# A nanobody against a bacterial phosphatase domain

The starting design was a 123-residue nanobody whose three binding loops rested on a largely helical face of a bacterial phosphotyrosine protein phosphatase I domain-containing protein. All structures and mutational effects were inferred from computational predictions, not measured.

Target: MTRPLRVVFVCAQNKLRSPTAEAVFRTMDGWEVTSAGTNRDAITPVSRDLLEWADVAVCMEKRHRDVLRQQFRGALPDERLVTLGIPDDYEFMDAALVALLERLVPWRLDGVTPRMDA

Starting design: DVQLVESGGGLVQPGGSLRLSCVASGFNFAYYRVGWVRQAPGKGLEWVSYITTVGRTYYADSVEGRFAISRDNAKNTLYLQMNRLKPEDTAVYYCAKEYPSPSDFGQTIIEIAGQGTQVTVSS

Modelled complex:
Amino acid sequence: MTRPLRVVFVCAQNKLRSPTAEAVFRTMDGWEVTSAGTNRDAITPVSRDLLEWADVAVCMEKRHRDVLRQQFRGALPDERLVTLGIPDDYEFMDAALVALLERLVPWRLDGVTPRMDA
Amino acid sequence: DVQLVESGGGLVQPGGSLRLSCVASGFNFAYYRVGWVRQAPGKGLEWVSYITTVGRTYYADSVEGRFAISRDNAKNTLYLQMNRLKPEDTAVYYCAKEYPSPSDFGQTIIEIAGQGTQVTVSS
């Protein structure tokens, strides 16, 4: 019996892509989801505490993952930083974005398990 | 090994109803978009309906309003409620697991592993 998988969705400003992902997967069985942005002025900026809480960070682009790796070294292992490759081309809850997220995210997270409690 | 076991087909008259079931094993059912495809005699595969990991439903135009897809992730089971059946719905119905192609995320792979269940609509 395992606890829910803790997922943080990450983009730059936390306005469009990562909040859409949070909204889409809020009801996913077995997941606890939240979202954050890599920019200092993001609605919810990424923090070390957030990354240490998470089992996996799902980044919209490689550059977001690179920020997490550089600025929060040690908070979340590299193998738990996932990149989707979804560009900044979508409004909040855009149907095409929702369809992409529903297709890619669960598939990319298949096999990812909660971290061991310390 | 992925297993998909379809059931619930049969012979019905036009206007009748059937409920199909598909029990899945060998993969993490909750993590995949799943659905129904069908094959009428002498025809290719036709998609019927899909349901996402979060419960959004999609239907082919030919069945929308008559069919209802649902899933029970706790039971690894996919359902298709078919109402107001027509002779053109006659086919073998297969459940399917869908995931992005590893080489091209714009494309999907549809995986069918079961024998299907025959639906025959005839007066």
């Amino acid at each position: 019996m395992t606890r829910p998988l803790r997922v943080v969705f990450v983009c730059a400003q936390n306005k469009l892509r990562s909040p859409t992902a949070e909204a889409v997967f809020r009801t996913m069985d077995g997941w606890e989801v939240t979202s954050a942005g890599t920019n200092r002025d993001a609605i919810t900026p990424v923090s070390r505490d957030l990354l240490e809480w998470a089992d996996v960070a799902v980044c919209m682009e490689k550059r977001h993952r690179d920020v997490l790796r550089q600025q929060f070294r040690g908070a979340l292992p590299d193998e738990r930083l996932v990149t989707l490759g979804i560009p900044d081309d979508y409004e909040f809850m855009d149907a095409a974005l929702v369809a992409l997220l529903e297709r890619l995210v669960p598939w990319r997270l298949d096999g990812v398990t909660p971290r061991m409690d310390a | 090994d992925v297993q998909l076991v379809e059931s619930g087909g049969g012979l019905v008259q036009p206007g009748g109803s059937l409920r199909l079931s598909c029990v899945a094993s060998g993969f993490n059912f909750a993590y995949y978009r799943v659905g129904w495809v069908r094959q009428a005699p002498g025809k290719g595969l036709e998609w019927v309906s899909y349901i996402t990991t979060v419960g959004r439903t999609y239907y082919a135009d030919s069945v929308e309003g008559r069919f209802a897809i649902s899933r029970d992730n706790a039971k690894n089971t996919l359902y298709l409620q078919m109402n107001r059946l027509k002779p053109e719905d006659t086919a073998v119905y297969y459940c399917a697991k869908e995931y992005p192609s590893p080489s091209d995320f714009g494309q999907t792979i549809i995986e069918i592993a079961g024998q299907g269940t025959q639906v025959t609509v005839s007066s």

Numbering is sequential along each chain rather than by an antibody scheme, and residues belong to the binder unless labelled as the target's.

In the first loop, Tyr31 and Tyr32 lay around target Asp110. In the second, Thr53 and Val54 met target Met28, while Arg56 paired with target Glu102. In the third, Tyr99, Pro100 and Phe105 gathered around target Trp107. Each trial modified the incumbent, the best design so far.

## The first-loop tyrosines

Trial 1 made Tyr31→Ala/Arg56→Ser. Tyr31 had nestled among target Met28, Trp31, Pro106, Leu109 and Asp110, hydrogen-bonding to the tryptophan, and Arg56 had formed a salt bridge with target Glu102. The predicted effect on binding was strongly unfavorable. No reliable pose emerged, and the two losses could not be separated.

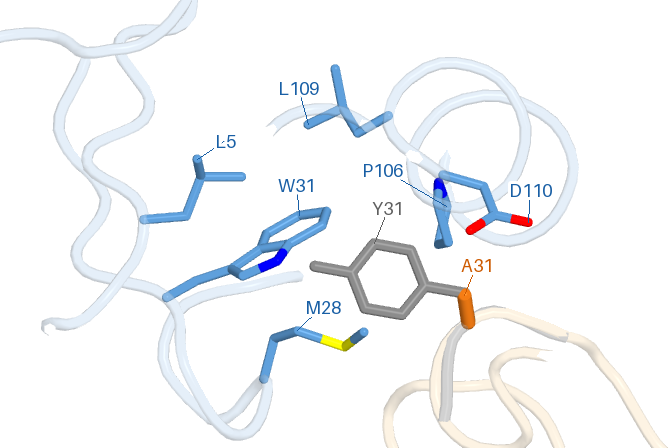
Tyr31→Ala is overlaid on the earlier pose near target Trp31 and Pro106, with the old side chain gray, the new one orange and target residues blue. Only one of the repeated predictions is pictured each time, with dashes for its possible hydrogen bonds; a bond that most other predictions lack is treated as absent in the text.

Trial 2 made Asn28→Leu/Tyr31→Phe/Tyr32→Phe. Asn28 had grazed target Asp110, while the tyrosines hydrogen-bonded to target Trp31 and Asp110, respectively. Predicted affinity decreased sharply. The binder could not be placed with confidence, perhaps because all three mutations removed polar groups.

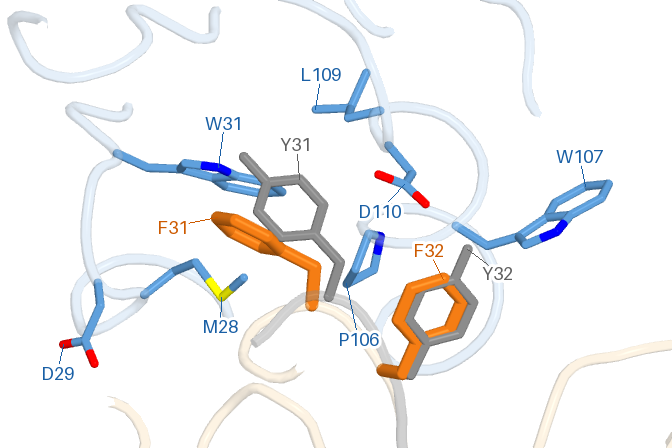
Tyr31→Phe/Tyr32→Phe is overlaid on the earlier pose near target Trp31, Trp107 and Asp110.

## The third loop and its neighbors

Trial 3 made Phe105→Gln/Gly106→Tyr. Phe105 had rested on target Leu104 and Trp107, its backbone hydrogen-bonding to target Arg103, which Gly106 only brushed. The prediction was a large improvement over the incumbent, and both mutations were carried forward. Gln105 exchanged the tryptophan contact for a hydrogen bond to the backbone of target Leu84, and Tyr106 reached target Leu100. Either the polar anchor or the added ring could have supplied the gain.

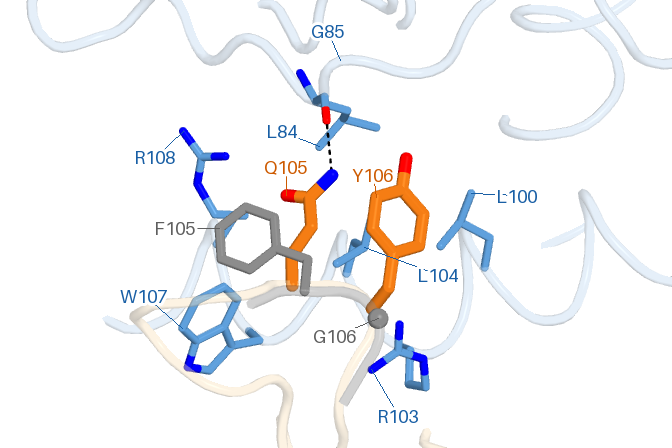
Phe105→Gln/Gly106→Tyr is shown with target Leu84, Leu100, Arg103 and Leu104.

Trial 4 made Pro100→Gly, where the proline had sat against target Arg103, Leu104 and Trp107. Modelled binding went down steeply. There was no dependable pose, but glycine probably sacrificed both nonpolar contact and loop rigidity.

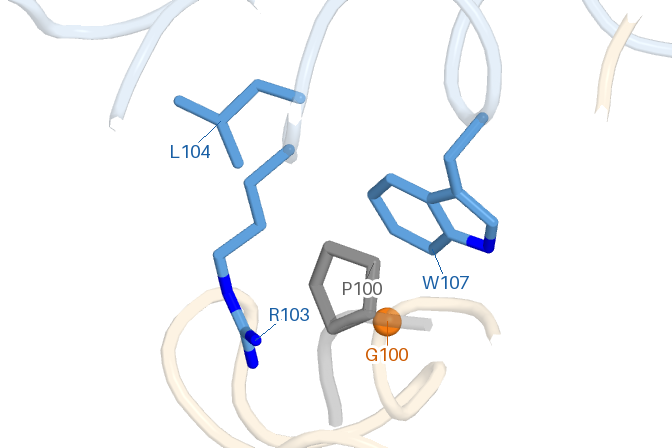
Pro100→Gly is shown with target Arg103, Leu104 and Trp107.

Trial 5 made Thr53→Phe/Pro100→Gln/Thr108→Asp. Besides replacing that proline, it altered Thr53, which touched target Met28 and Pro106, and Thr108, which hydrogen-bonded to target Arg103. Expected binding fell greatly. Without a trustworthy pose, no single mutation could be blamed.

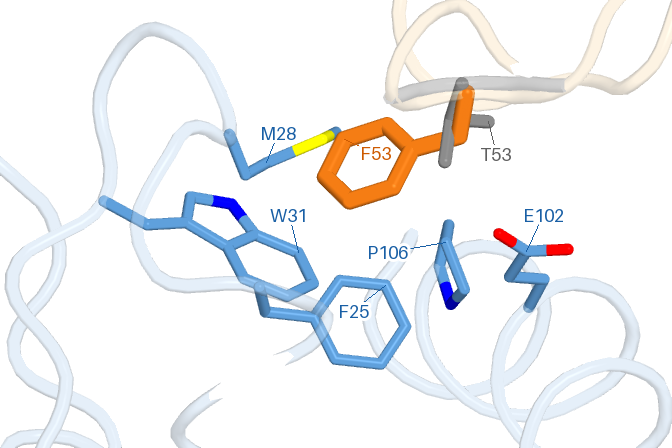
Thr53→Phe is overlaid on the earlier pose near target Phe25, Met28 and Pro106.

Trial 6 made Gln105→Leu, replacing the amide bonded to the backbone of target Leu84. The computed effect on binding was unfavorable. Leucine kept the other contacts and touched target Trp107, much as phenylalanine had, suggesting that the hydrogen bond was worth more than extra nonpolar packing.

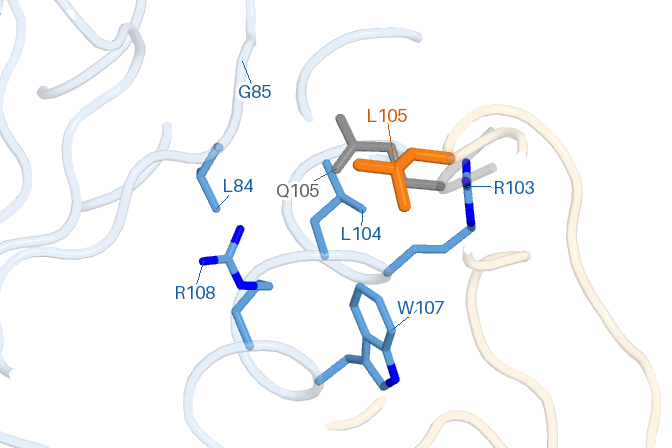
Gln105→Leu is shown with target Leu84, Leu104 and Trp107.

Trial 7 made Tyr31→Lys/Val54→Leu/Thr108→Phe. Tyr31 and Thr108 had hydrogen-bonded to target Trp31 and Arg103, respectively, and Val54 had touched target Phe25, Met28 and Glu102. Predicted affinity decreased greatly. The pose was uncertain, though placing a charge in the tyrosine's largely nonpolar site may have contributed.

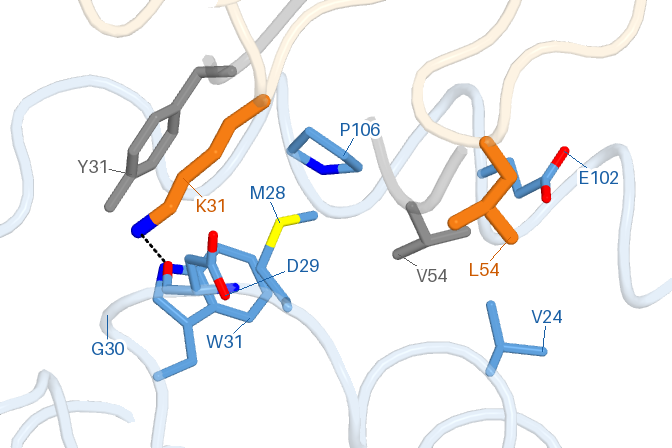
Tyr31→Lys/Val54→Leu is shown with target Val24, Met28, Trp31 and Glu102.

Trial 8 made Tyr106→Leu, replacing the ring that lay on target Leu100. The prediction was a decline from the incumbent. Leucine only skimmed target Leu100 and Arg103, apparently lacking the ring's reach.

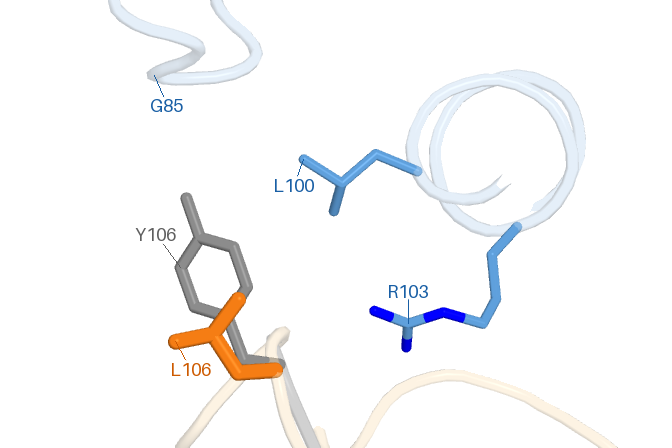
Tyr106→Leu is shown with target Gly85, Leu100 and Arg103.

## The surface around target Met28

Trial 9 made Tyr31→Ala/Thr53→Ser/Ile109→Gly. Tyr31 and Thr53 had shared target Met28 and Pro106, whereas Ile109 had no consistent partner. Modelled binding went down sharply. No convincing pose was found, as in the earlier trial containing Ala31, although neither isolated that mutation.

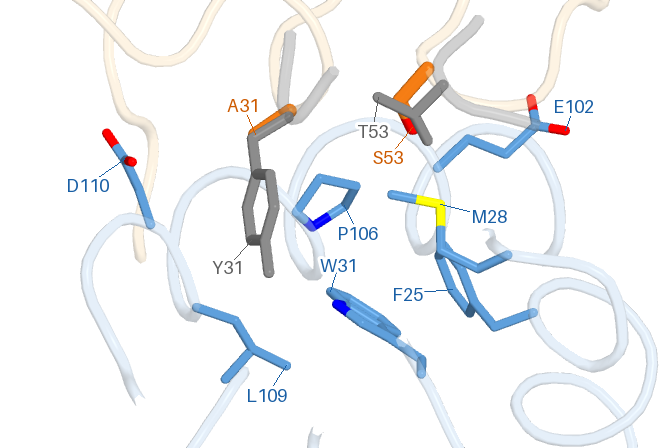
Tyr31→Ala/Thr53→Ser is shown with target Met28, Trp31 and Pro106.

Trial 10 made Thr53→Phe/Val54→Leu, enlarging two residues that met target Met28. Expected binding fell steeply. Phe53 added contacts with target Phe25 and Glu102, while Leu54 left target Phe25 and Met28 for target Val24. The larger pair probably fitted this surface less well than the compact, branched originals.

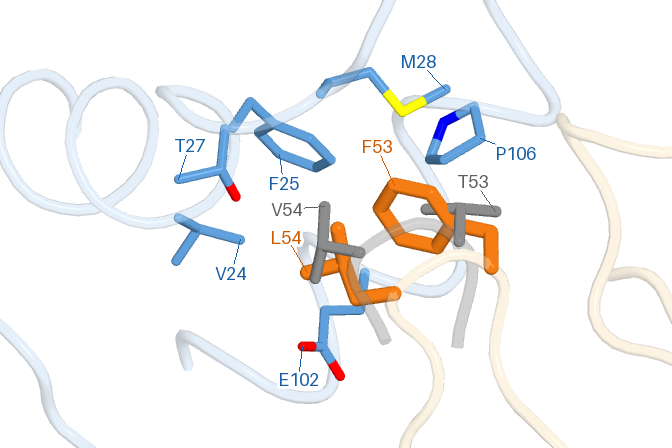
Thr53→Phe/Val54→Leu is shown with target Val24, Phe25, Met28 and Glu102.

Trial 11 made Tyr31→Gln/Thr52→Asn, replacing residues that lay against target Trp31 and Glu102, respectively. The predicted effect on binding was strongly unfavorable. The pose was unresolved, but glutamine may have been a poor substitute for a broad aromatic face.

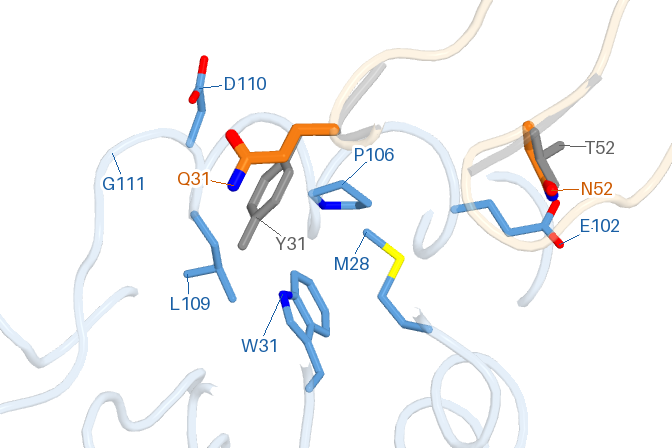
Tyr31→Gln/Thr52→Asn is overlaid on the earlier pose near target Trp31, Glu102 and Pro106.

Trial 12 made Tyr31→Arg alone, in the site bordered by target Trp31, Leu109 and Asp110. Computed affinity decreased sharply, and no reliable pose remained. A nearby acid apparently did not make a positive side chain suitable, and this single mutation supported the importance of the tyrosine itself.

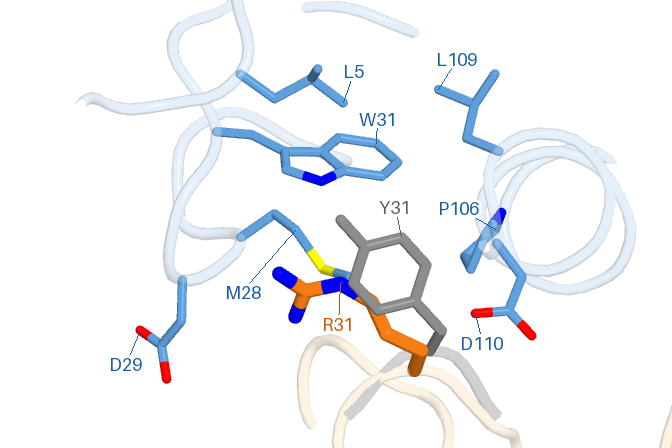
Tyr31→Arg is shown with target Trp31, Leu109 and Asp110.

## Around target Glu102 and Arg103

Trial 13 made Thr52→Ser/Gln105→Pro. Thr52 had touched target Glu102, and Gln105 had bonded to the backbone of target Leu84. Predicted binding declined from that of the incumbent. Serine preserved its contact, and proline still met target Arg103 and Leu104 but lost the bond to target Leu84, a plausible cause given the Leu105 result.

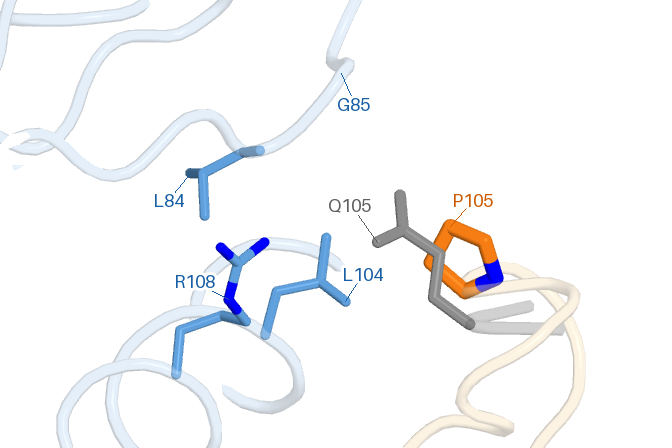
Gln105→Pro is shown with target Leu84, Gly85 and Leu104.

Trial 14 made Arg56→Thr/Pro100→Ala, altering the salt bridge to target Glu102 and the ring against target Arg103, Leu104 and Trp107. Modelled binding went down greatly. Thr56 offered a hydrogen bond in place of the salt bridge, and Ala100 retained only the tryptophan contact. These losses seemingly outweighed a new hydrogen bond from Tyr106 to the backbone of target Gly85.

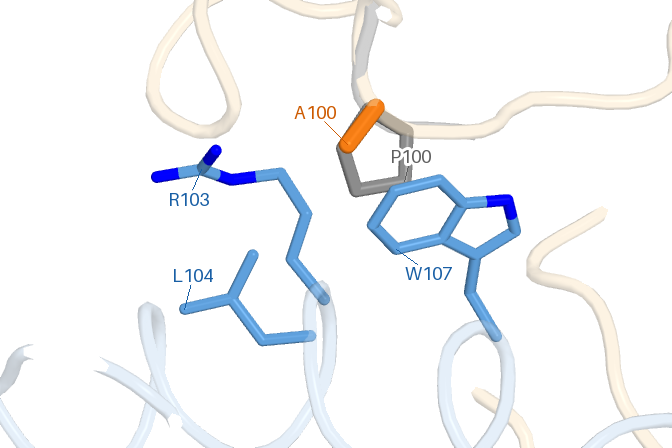
Pro100→Ala is shown with target Arg103, Leu104 and Trp107.

Trial 15 made Ala30→Gly/Ser101→Asn/Gln107→Glu, at positions that had grazed target Met28, Trp107 and Arg103, respectively. Expected binding rose, and all three mutations joined the incumbent. Gly30 remained peripheral and Asn101 had no stable contact, but the Glu107 backbone hydrogen-bonded to target Arg103 and Pro102 settled against target Trp107. Better loop seating or charge complementarity may have helped, though no mutation could be credited individually.

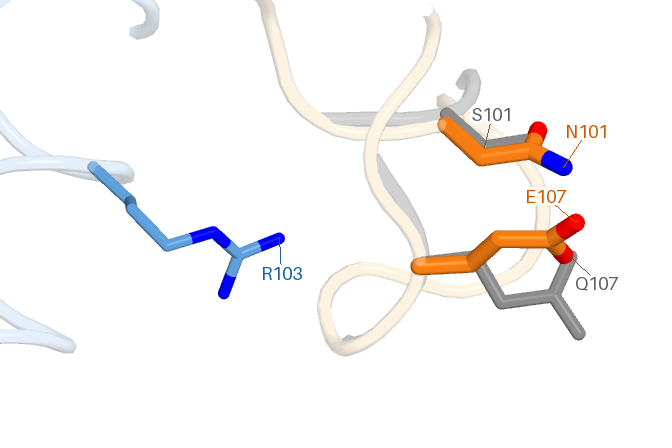
Ser101→Asn/Gln107→Glu is shown with target Arg103.

Trial 16 made Arg33→Leu, where the arginine had lain against target Arg103. The predicted effect on binding was favorable, and the mutation was retained. Leucine preserved the packing without bringing two positive charges together. That relief probably outweighed the accompanying loss of the Glu107 backbone bond.

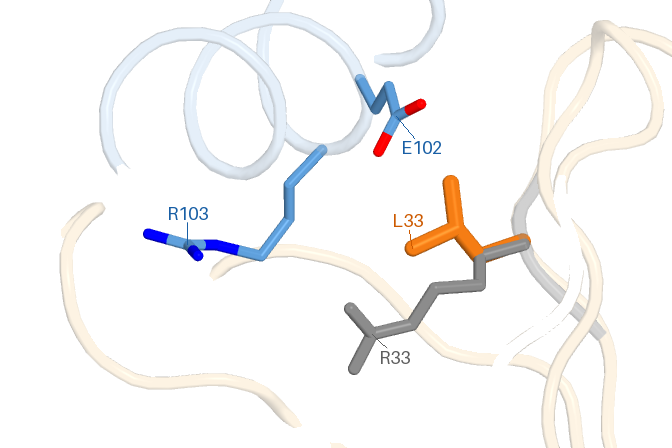
Arg33→Leu is shown with target Glu102 and Arg103.

Trial 17 made Tyr106→Val. In this incumbent, the tyrosine both covered target Leu100 and hydrogen-bonded to the backbone of target Gly85. Predicted affinity decreased. Valine lost both interactions and merely brushed target Arg103; like leucine, it seemed too short.

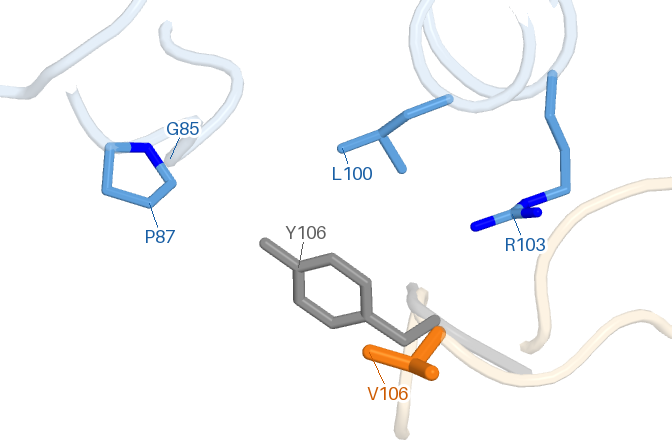
Tyr106→Val is shown with target Gly85, Pro87, Leu100 and Arg103.

## The whole interface

The best design came from trial 16 and was predicted to bind far better than the start. It carried Ala30→Gly/Arg33→Leu/Ser101→Asn/Phe105→Gln/Gly106→Tyr/Gln107→Glu, and its interface was modelled with confidence.

Final design: DVQLVESGGGLVQPGGSLRLSCVASGFNFGYYLVGWVRQAPGKGLEWVSYITTVGRTYYADSVEGRFAISRDNAKNTLYLQMNRLKPEDTAVYYCAKEYPNPSDQYETIIEIAGQGTQVTVSS

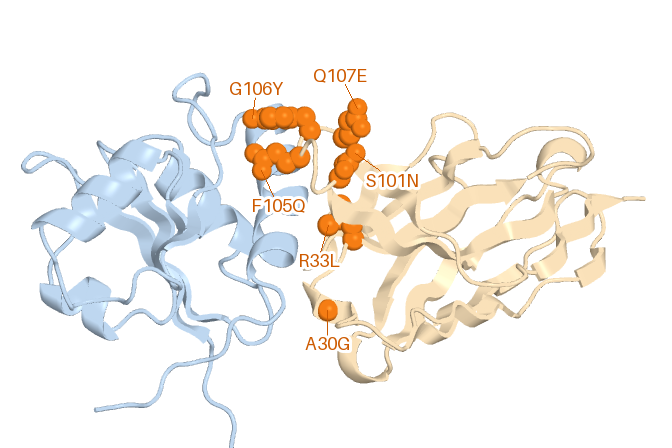
The final complex is shown with the target pale blue, the binder pale orange and side chains that differ from the start as orange spheres.

The predictions favored tyrosine at binder position 31, beside target Trp31, and proline at binder position 100, against target Leu104 and Trp107. They also favored an uncharged Leu33 beside target Arg103, the Gln105 amide for the backbone of target Leu84, and the long aromatic Tyr106 for target Leu100 and Gly85.

Evidence from combined mutations, and therefore less certain, supported keeping Tyr32 at target Asp110, compact Thr53 and Val54 over target Met28, and positive Arg56 opposite target Glu102. The predictions argued against replacing Tyr31, loosening the loop at Pro100, enlarging Thr53 and Val54 together, shortening Tyr106, removing the Gln105 amide, or setting a positive charge against target Arg103.